# Designing a minibinder against fluoroacetate dehalogenase

The target is fluoroacetate dehalogenase from Pseudomonadota.

Target sequence: MTAVLGSPSFGFRSPDAVLGMMLLDIAPTLAMYRQTNEAFARAYWHWFTLIRPTPFPETLIESDPELYLRSVMGARSAGMKPFTPEVLAEYQRCLSLPGTAYGICEDYRASAGIDLEHDEEDIRQGNHLTCPLMALWGKNGAIEQCFEPLNEWKKVAAQVEGKAMPSGHYIAEEVPELLIAEALSFFSSINDL

Starting binder sequence: MPKIIIKHSPNFSKEVFEKMGEKLKEKLKDRFDVDGVVVRSKDIPPEGIIIALVKDGAEDIFN

In silico complex, binder last:
């Protein structure tokens, strides 16, 4: 598994395979780590906890998965409001499966380690994502508060557009119809080559 | 004509992304053979979501 938080390197590996993409409430991971401030660290504490050596963060998750879920979700701008009991139950079930906590922590460890090395190398080489990219983020969330997401994506992508949405972190849950409208507009605009 | 497959990730917000995929399929049918929207999220609960239009057979680029 190599899908990573905000790392553009996945697109460089297969540049012709991706015709366009939307990124929801994320800036490039390198920028987020390098520009970490107090507000980001408070809201995104899990980015720094989950990268600790095994088994410490896995034990935190596995000891009380519901508490972990609520602690992460509650650190975002909308609290628990975006989620139905059915959705929360499914997250809790998935999080409780053997190996899931380890897999989550390994993904964050890669995001803070090897993915940053790859992204720095791509920057040194002048590599850019070539497909159209749309970055959407929540107006009330940490990305808006702490970063300039369009400016950061433009450093690693040739064709960037995007805007803040009237939501917190969980755009799909908070403003689903607005998100669908943006996706229809964006993907319809992609040129056929 | 290249065949484009967009597939919904099954891990979160299924209703929203299935609806998005159905609407994209309808809207893009004359340009692409759309099956859905590829959605990638790294985390539980979701952290940073990628929605992508990819070429047929390239869905695994995000795995």

All structures and outcomes here are computed predictions, and none has been measured.

## The edge strand and the helix

In which direction do V16F, I51M, F62M and N63K push predicted binding? In the starting binder, our first baseline, helix residue V16 rests on target P176 and I180, and strand residue I51 on target L24 and F187. Near the tail, F62 meets target F10 and N63 grazes target T2.

Downward, so the baseline stays. F16 adds target A172 and L179, M51 trades target L24 for M22, M62 keeps its partner, and K63's backbone hydrogen-bonds to target T2. These contacts do not explain the decline.

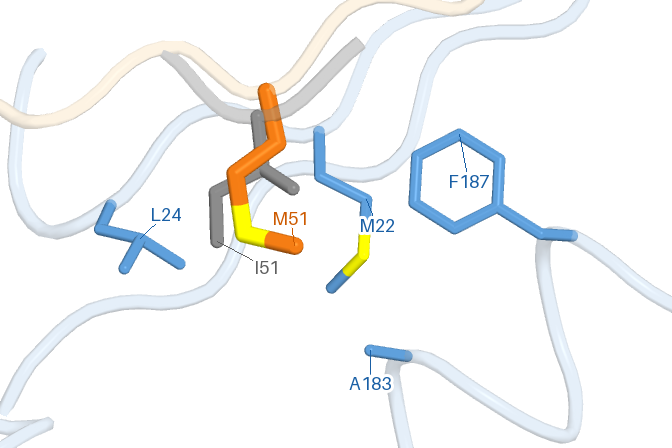
I51M beside target M22, L24 and F187, with the old side chain gray, the new one orange and target residues blue. In every panel, a dashed line is a polar contact in that particular model; only those that persist from model to model count as bonds in the text.

Is predicted binding improved by K19L and R31K? K19, in the binder's helix, forms a salt bridge with target E177 and touches I180. Loop residue R31 hydrogen-bonds to the backbone of target S188 and I190.

It appears not; little changes, and the baseline stands. L19 keeps only the contact with target I180, while K31 preserves both backbone bonds. The salt bridge may simply be worth little.

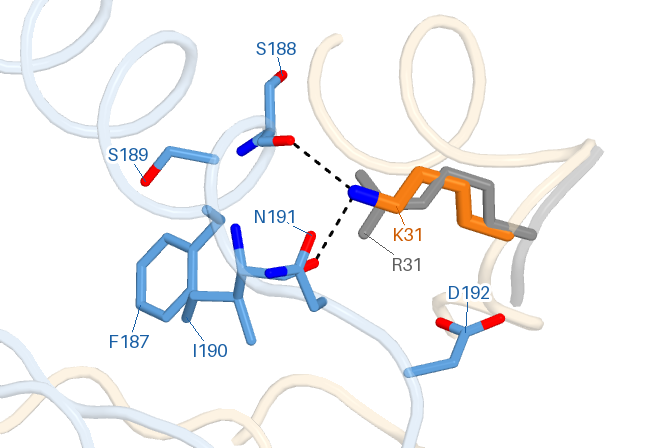
R31K near target S188, I190 and D192.

## The loops and their neighbors

Suppose someone swapped in N11E and E47D, both in binder loops. Would that be an upgrade for predicted binding? N11 only brushes target Y91. E47 lies against target L5 and W47, hydrogen-bonds to H46 and forms a salt bridge with R76.

Yes, an upgrade, and this design becomes the baseline. The binder repositions, and E11's backbone bonds to target Y91. D47 retains target H46 and R76 and adds hydrogen bonds to W47 and H169. The shorter acid may draw its loop closer to these polar partners, though either substitution could contribute.

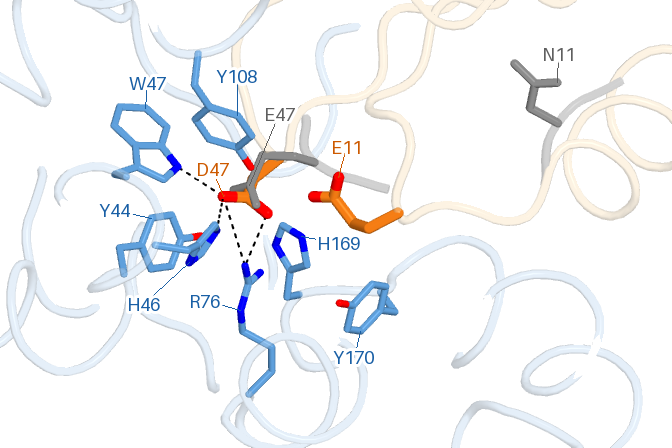
E47D and N11E, with target H46, W47, R76, H169 and Y170.

Which way do I49V and I61L move predicted binding? Binder I49 pairs backbone to backbone with target L24, and I61, in the tail, leans on target F10.

Upward, so both join the baseline. V49 and L61 keep the same partners, and binder D47 even loses its backbone bond to target H169. The contacts leave the gain unexplained; a subtler fit may be responsible.

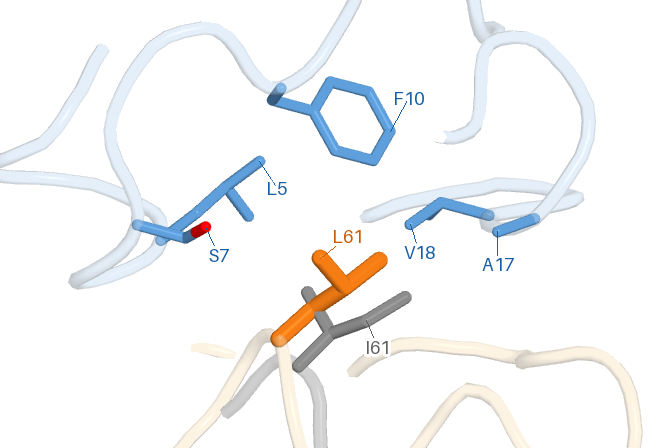
I61L among target L5, F10 and V18.

Do L24F, P46A, A58V and L61A improve the binder's predicted hold? Helix residue L24 touches target A183 and L184, and loop residue P46 nestles against target W47, Y108 and S111. A58 meets target A17, and L61 target F10.

It appears not; binding worsens sharply, and the baseline stays. F24 adds target F187, which binder L28 loses, and V58 keeps its partner. A46 retains only target Y108, while A61 trades its packing for a backbone bond to target R13. Losing proline's snug, rigid ring is one plausible cause.

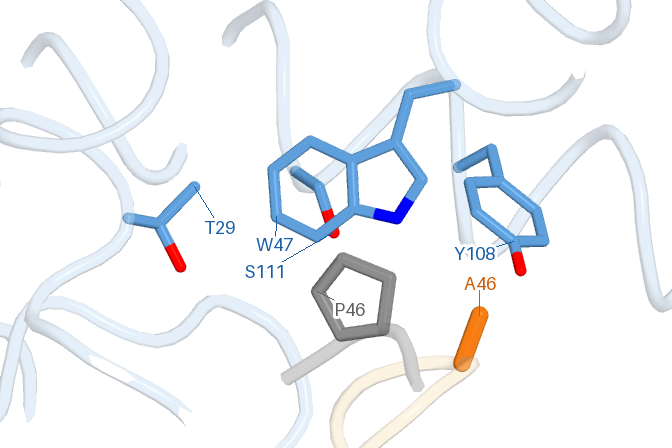
P46A beside target W47, Y108 and S111.

Would swapping in S13P, F32P, D47E and L61I be an upgrade for modelled binding? Among these binder loop residues, S13 hydrogen-bonds to target Y91 and E173, and F32 touches target L193. D47 engages target H46, W47 and R76, and L61 target F10.

No, a downgrade, and the baseline holds. P13 lies against target F83, V87 and Y91 without the hydrogen bonds, while P32 and I61 make no lasting contact. E47 keeps its partners and adds target Y108. Proline has neither a hydroxyl nor a backbone NH to donate, which may hurt at position 13.

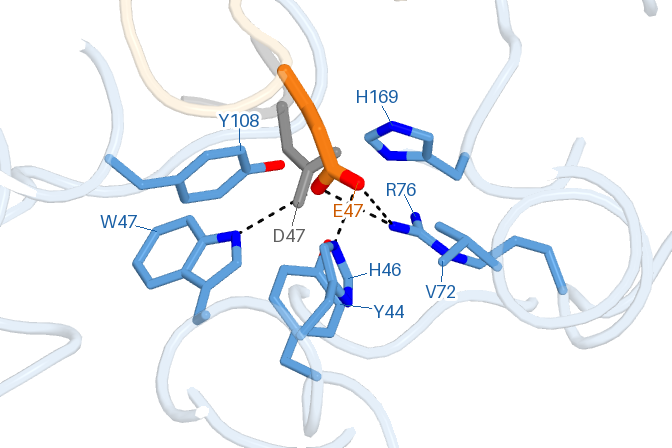
D47E among target H46, W47, R76 and Y108.

## The strands and adjoining residues

In which direction do I51W and L61I send predicted binding? Binder I51 pairs with the backbone of target M22 and touches F187, while L61 rests on target F10.

Downward, leaving the baseline in place. W51 spreads across target M22, L24, L179, A183 and F187, and I61 merely grazes target R13 and V18. The large ring may crowd the site, or the lost tail contact may matter. More contact need not mean a better fit.

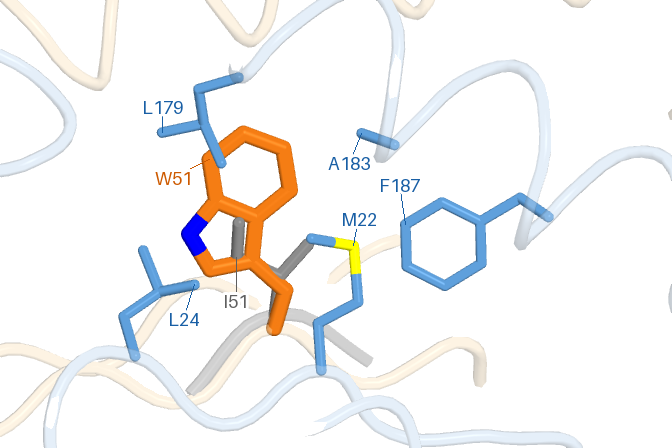
I51W among target M22, L24, L179, A183 and F187.

Is the binder improved by P10G, D43Y, V54F and A58V? Loop residue P10 brushes target Y91, and strand residue D43 touches target D107 and Y108, its backbone bonding to D107. Binder V54 grazes target A17, and A58 rests on it.

It appears not; predicted binding falls steeply, so the baseline remains. G10 and Y43 have no stable partners, F54 meets target V18, and V58 stays on target A17. The binder shifts, and its E11 and F12 lose target M73 and H169 respectively. A flexible glycine or the lost contacts at 43 could unsettle the arrangement.

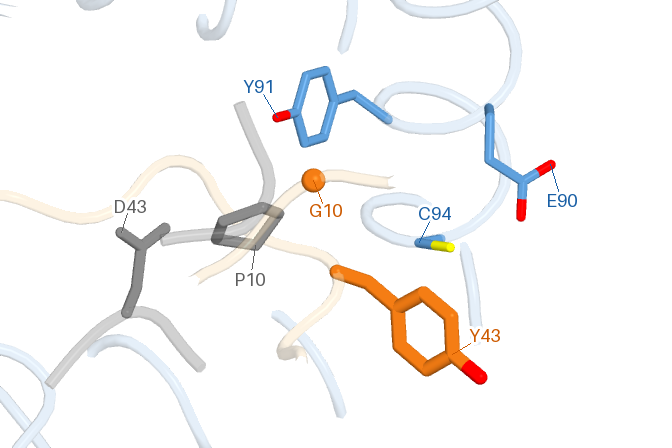
D43Y and P10G, with target E90, Y91 and C94 and the old binder overlaid on the new pose.

Suppose the binder's strands took D43F, I51V, A52M and L53W. Would predicted binding benefit? D43 sits on target D107 and Y108, I51 touches target F187, and A52 skims target V18, G20, M21 and F187. L53 pairs with target L19 and G20 and touches F187.

No, it suffers badly, and the baseline is kept. F43 moves to target Y91, L95, T100 and I104. V51 keeps its contacts, M52 reaches target F10, and W53 adds target I190. With the strand pairing intact, the displaced residue 43 is one suspect, as it was with tyrosine.

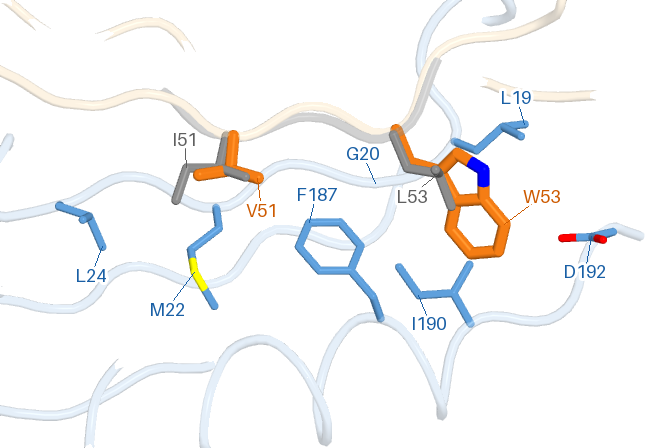
L53W and I51V beside target L19, M22 and F187.

## The loops around the target's aromatic residues

Where do L28F and D47I take predicted binding? Binder L28, in the helix, touches target L184 and F187. D47 hydrogen-bonds to target H46 and W47 and pairs with the charge of R76.

Far downward, so the baseline stays. F28 lies on target F187 and S188, while I47 only skims target L5 and Y108, and the binder shifts. Isoleucine can supply neither the side-chain hydrogen bonds nor the salt bridge, which is the likeliest cause.

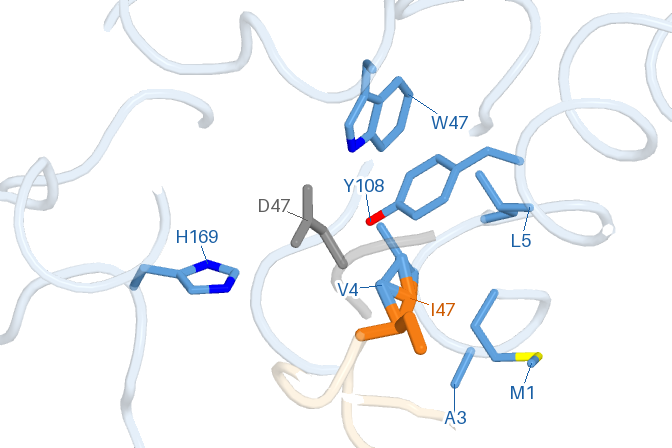
D47I near target L5, W47, Y108 and H169.

Is modelled binding improved by E11P and V49I? Binder E11 lies against target M73 and Y170, and V49 pairs with target L24.

It appears not; it worsens greatly, and the baseline stands. I49 keeps the pairing, but P11 finds no steady partner. As the binder moves, its F12 loses target Y91 and H169. Proline may distort this loop, although restoring isoleucine at 49 could also cost something.

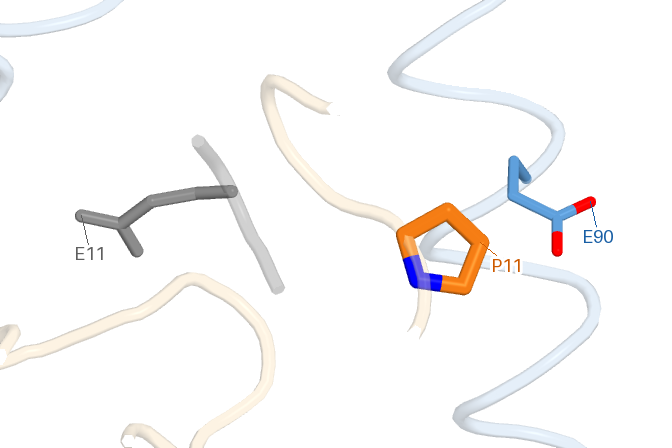
E11P near target E90, with the old binder overlaid on the new pose.

Suppose someone introduced P46F and F62W. Would that be a predicted upgrade? Binder P46 fits against target W47, Y108 and S111, and F62 against target L5, V18 and M21.

No, a downgrade, and neither enters the baseline. F46 touches only target V4, and W62 has no consistent contact. Both rings may be too large for their sites. Like alanine, phenylalanine at 46 fails to reproduce proline's contacts.

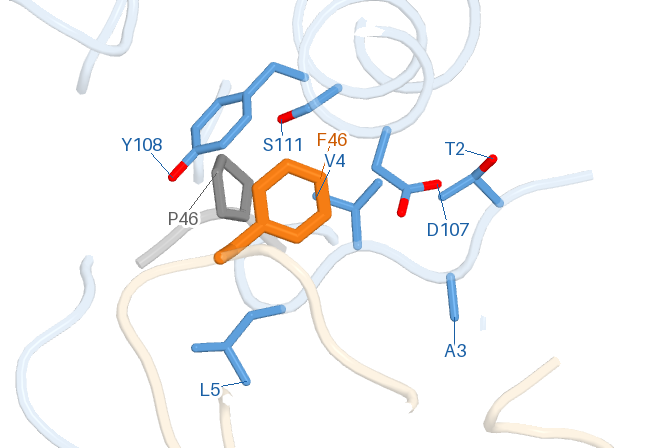
P46F with target V4, Y108 and S111.

In which direction do E11N, S13G, D47E and V49I push predicted binding? Binder E11 touches target M73 and Y170, and S13 bonds to target Y91 and E173. D47 holds target H46, W47 and R76, and V49 pairs with target L24.

Sharply downward, so the baseline holds. The binder shifts, N11 turns to target E90, and G13 keeps just a backbone bond to target E173. E47 remains well connected and I49 stays paired. Three substitutions undo earlier gains, and the loosened loop at 11 to 13 may explain part of the fall.

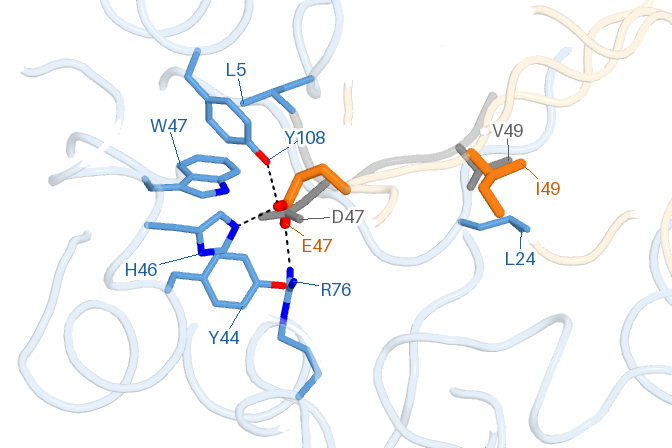
D47E and V49I with target L24, H46, W47 and R76.

## The hydrophobic face around target L19 and F187

Do F17V and A52E improve this binder? Helix residue F17 touches target A172, and strand residue A52 sits just within reach of target V18, G20, M21 and F187.

It appears not; predicted binding weakens, and the baseline is unchanged. V17 makes no steady contact, and E52 presses on target M21. Placing a charge in these oily surroundings is probably costly, though this design cannot separate the two substitutions.

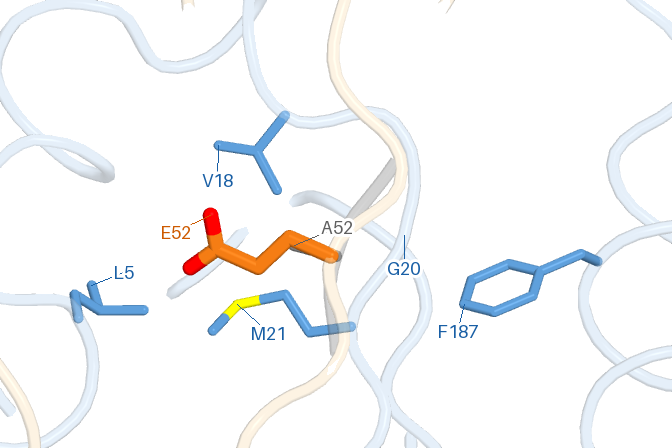
A52E among target V18, G20, M21 and F187.

Would V49D and L53Y be an upgrade for predicted binding? On the same binder strand, V49 pairs with and rests on target L24. L53 pairs with target L19 and G20 and touches F187.

No, a large downgrade, and the baseline stays. Both keep their backbone bonds, and Y53 also reaches target I190, but the binder shifts and its E11 and F12 lose contacts. Aspartate favors neither strands nor leucine neighbors, and tyrosine, like tryptophan, may be too bulky at 53.

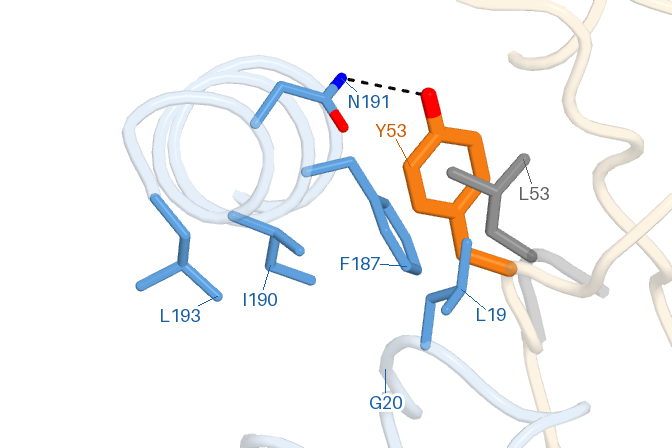
L53Y beside target L19, G20, F187 and I190.

Which way do P2L, F17L, F32Y and S41K push predicted binding? Binder P2, on the first strand, grazes target L19, while F17 touches target A172 and F32 target L193. Strand residue S41 has no regular partner.

Upward, and all four enter the baseline. L2 and Y32 both settle on target L19, and Y32 hydrogen-bonds to the backbone of target F187 and I190. L17 only brushes target A172, and K41 remains unengaged. The added packing and tyrosine's hydroxyl plausibly help, though no substitution is tested alone.

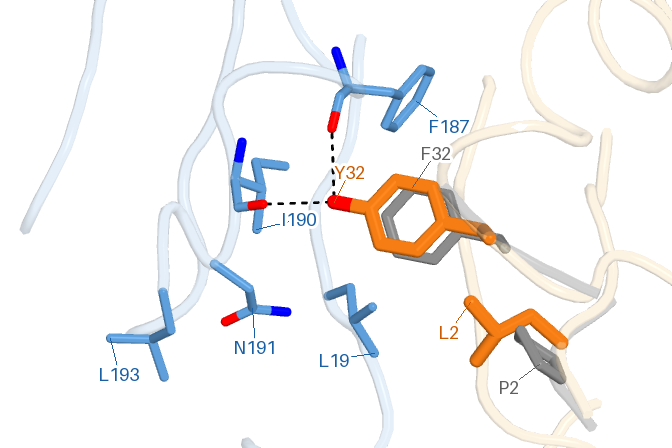
F32Y and P2L near target L19, F187 and I190.

Is the binder improved by L24F, R31H, G48M and L61A? Its L24 covers target A183, L184 and F187, and R31 bonds to the backbone of target S188 and I190 and forms a salt bridge with D192. Loop residue G48 skims target L24 and I26, and L61 lightly touches several target residues, including L5 and V18.

It appears not; predicted binding worsens, so the baseline remains. F24 adds target I180, M48 meets target I26, and A61 target F10. H31 merely rests on target S188, and its lost polar bonds are a likely cost. Binder L28 again loses target F187, perhaps displaced by F24.

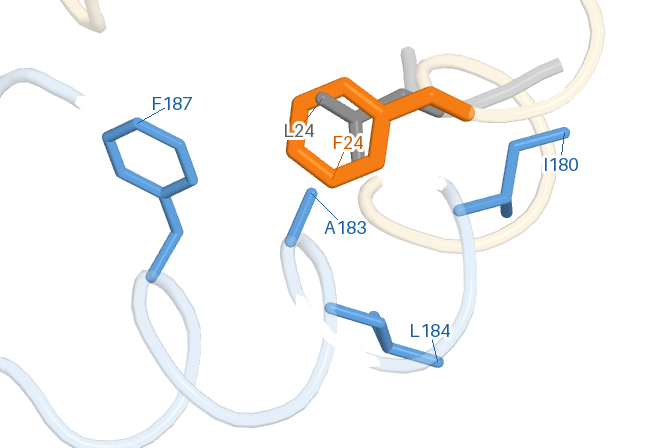
L24F against target I180, A183, L184 and F187.

## What the target wants

The best design carries P2L, N11E, F17L, F32Y, S41K, E47D, I49V and I61L. It is predicted to bind far better than the start, with a confidently modelled interface.

Final binder sequence: MLKIIIKHSPEFSKEVLEKMGEKLKEKLKDRYDVDGVVVRKKDIPPDGVIIALVKDGAEDLFN

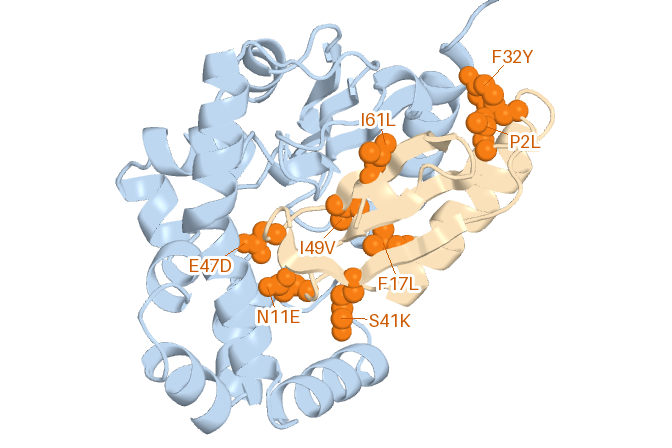
The final complex, with the target pale blue, the binder pale orange and side chains that differ from the start as orange spheres.

The predictions favor a binder strand paired along target L19 to L24, with moderately sized hydrophobic residues at V49, I51 and L53 and a small A52. Beside it, binder M20, L24 and L28 cover the target helix from L179 to F187. Binder L2 and Y32 rest on target L19, while Y32 and a long, positive residue at 31 hydrogen-bond to the target backbone near I190.

In the binder's loops, the predictions favor a short acid at 47 facing target H46, W47 and R76, with proline at 46. They also favor E11, F12 and S13 around target Y91, Y170 and E173, and L61 and F62 in the tail.

Designs are predicted to fare worse with aromatic rings at binder positions 24, 43, 46, 51 or 53, acids at 49 or 52, proline at 11 or 13, or isoleucine at 47. Because these substitutions always arrive in company, each warning is an inference.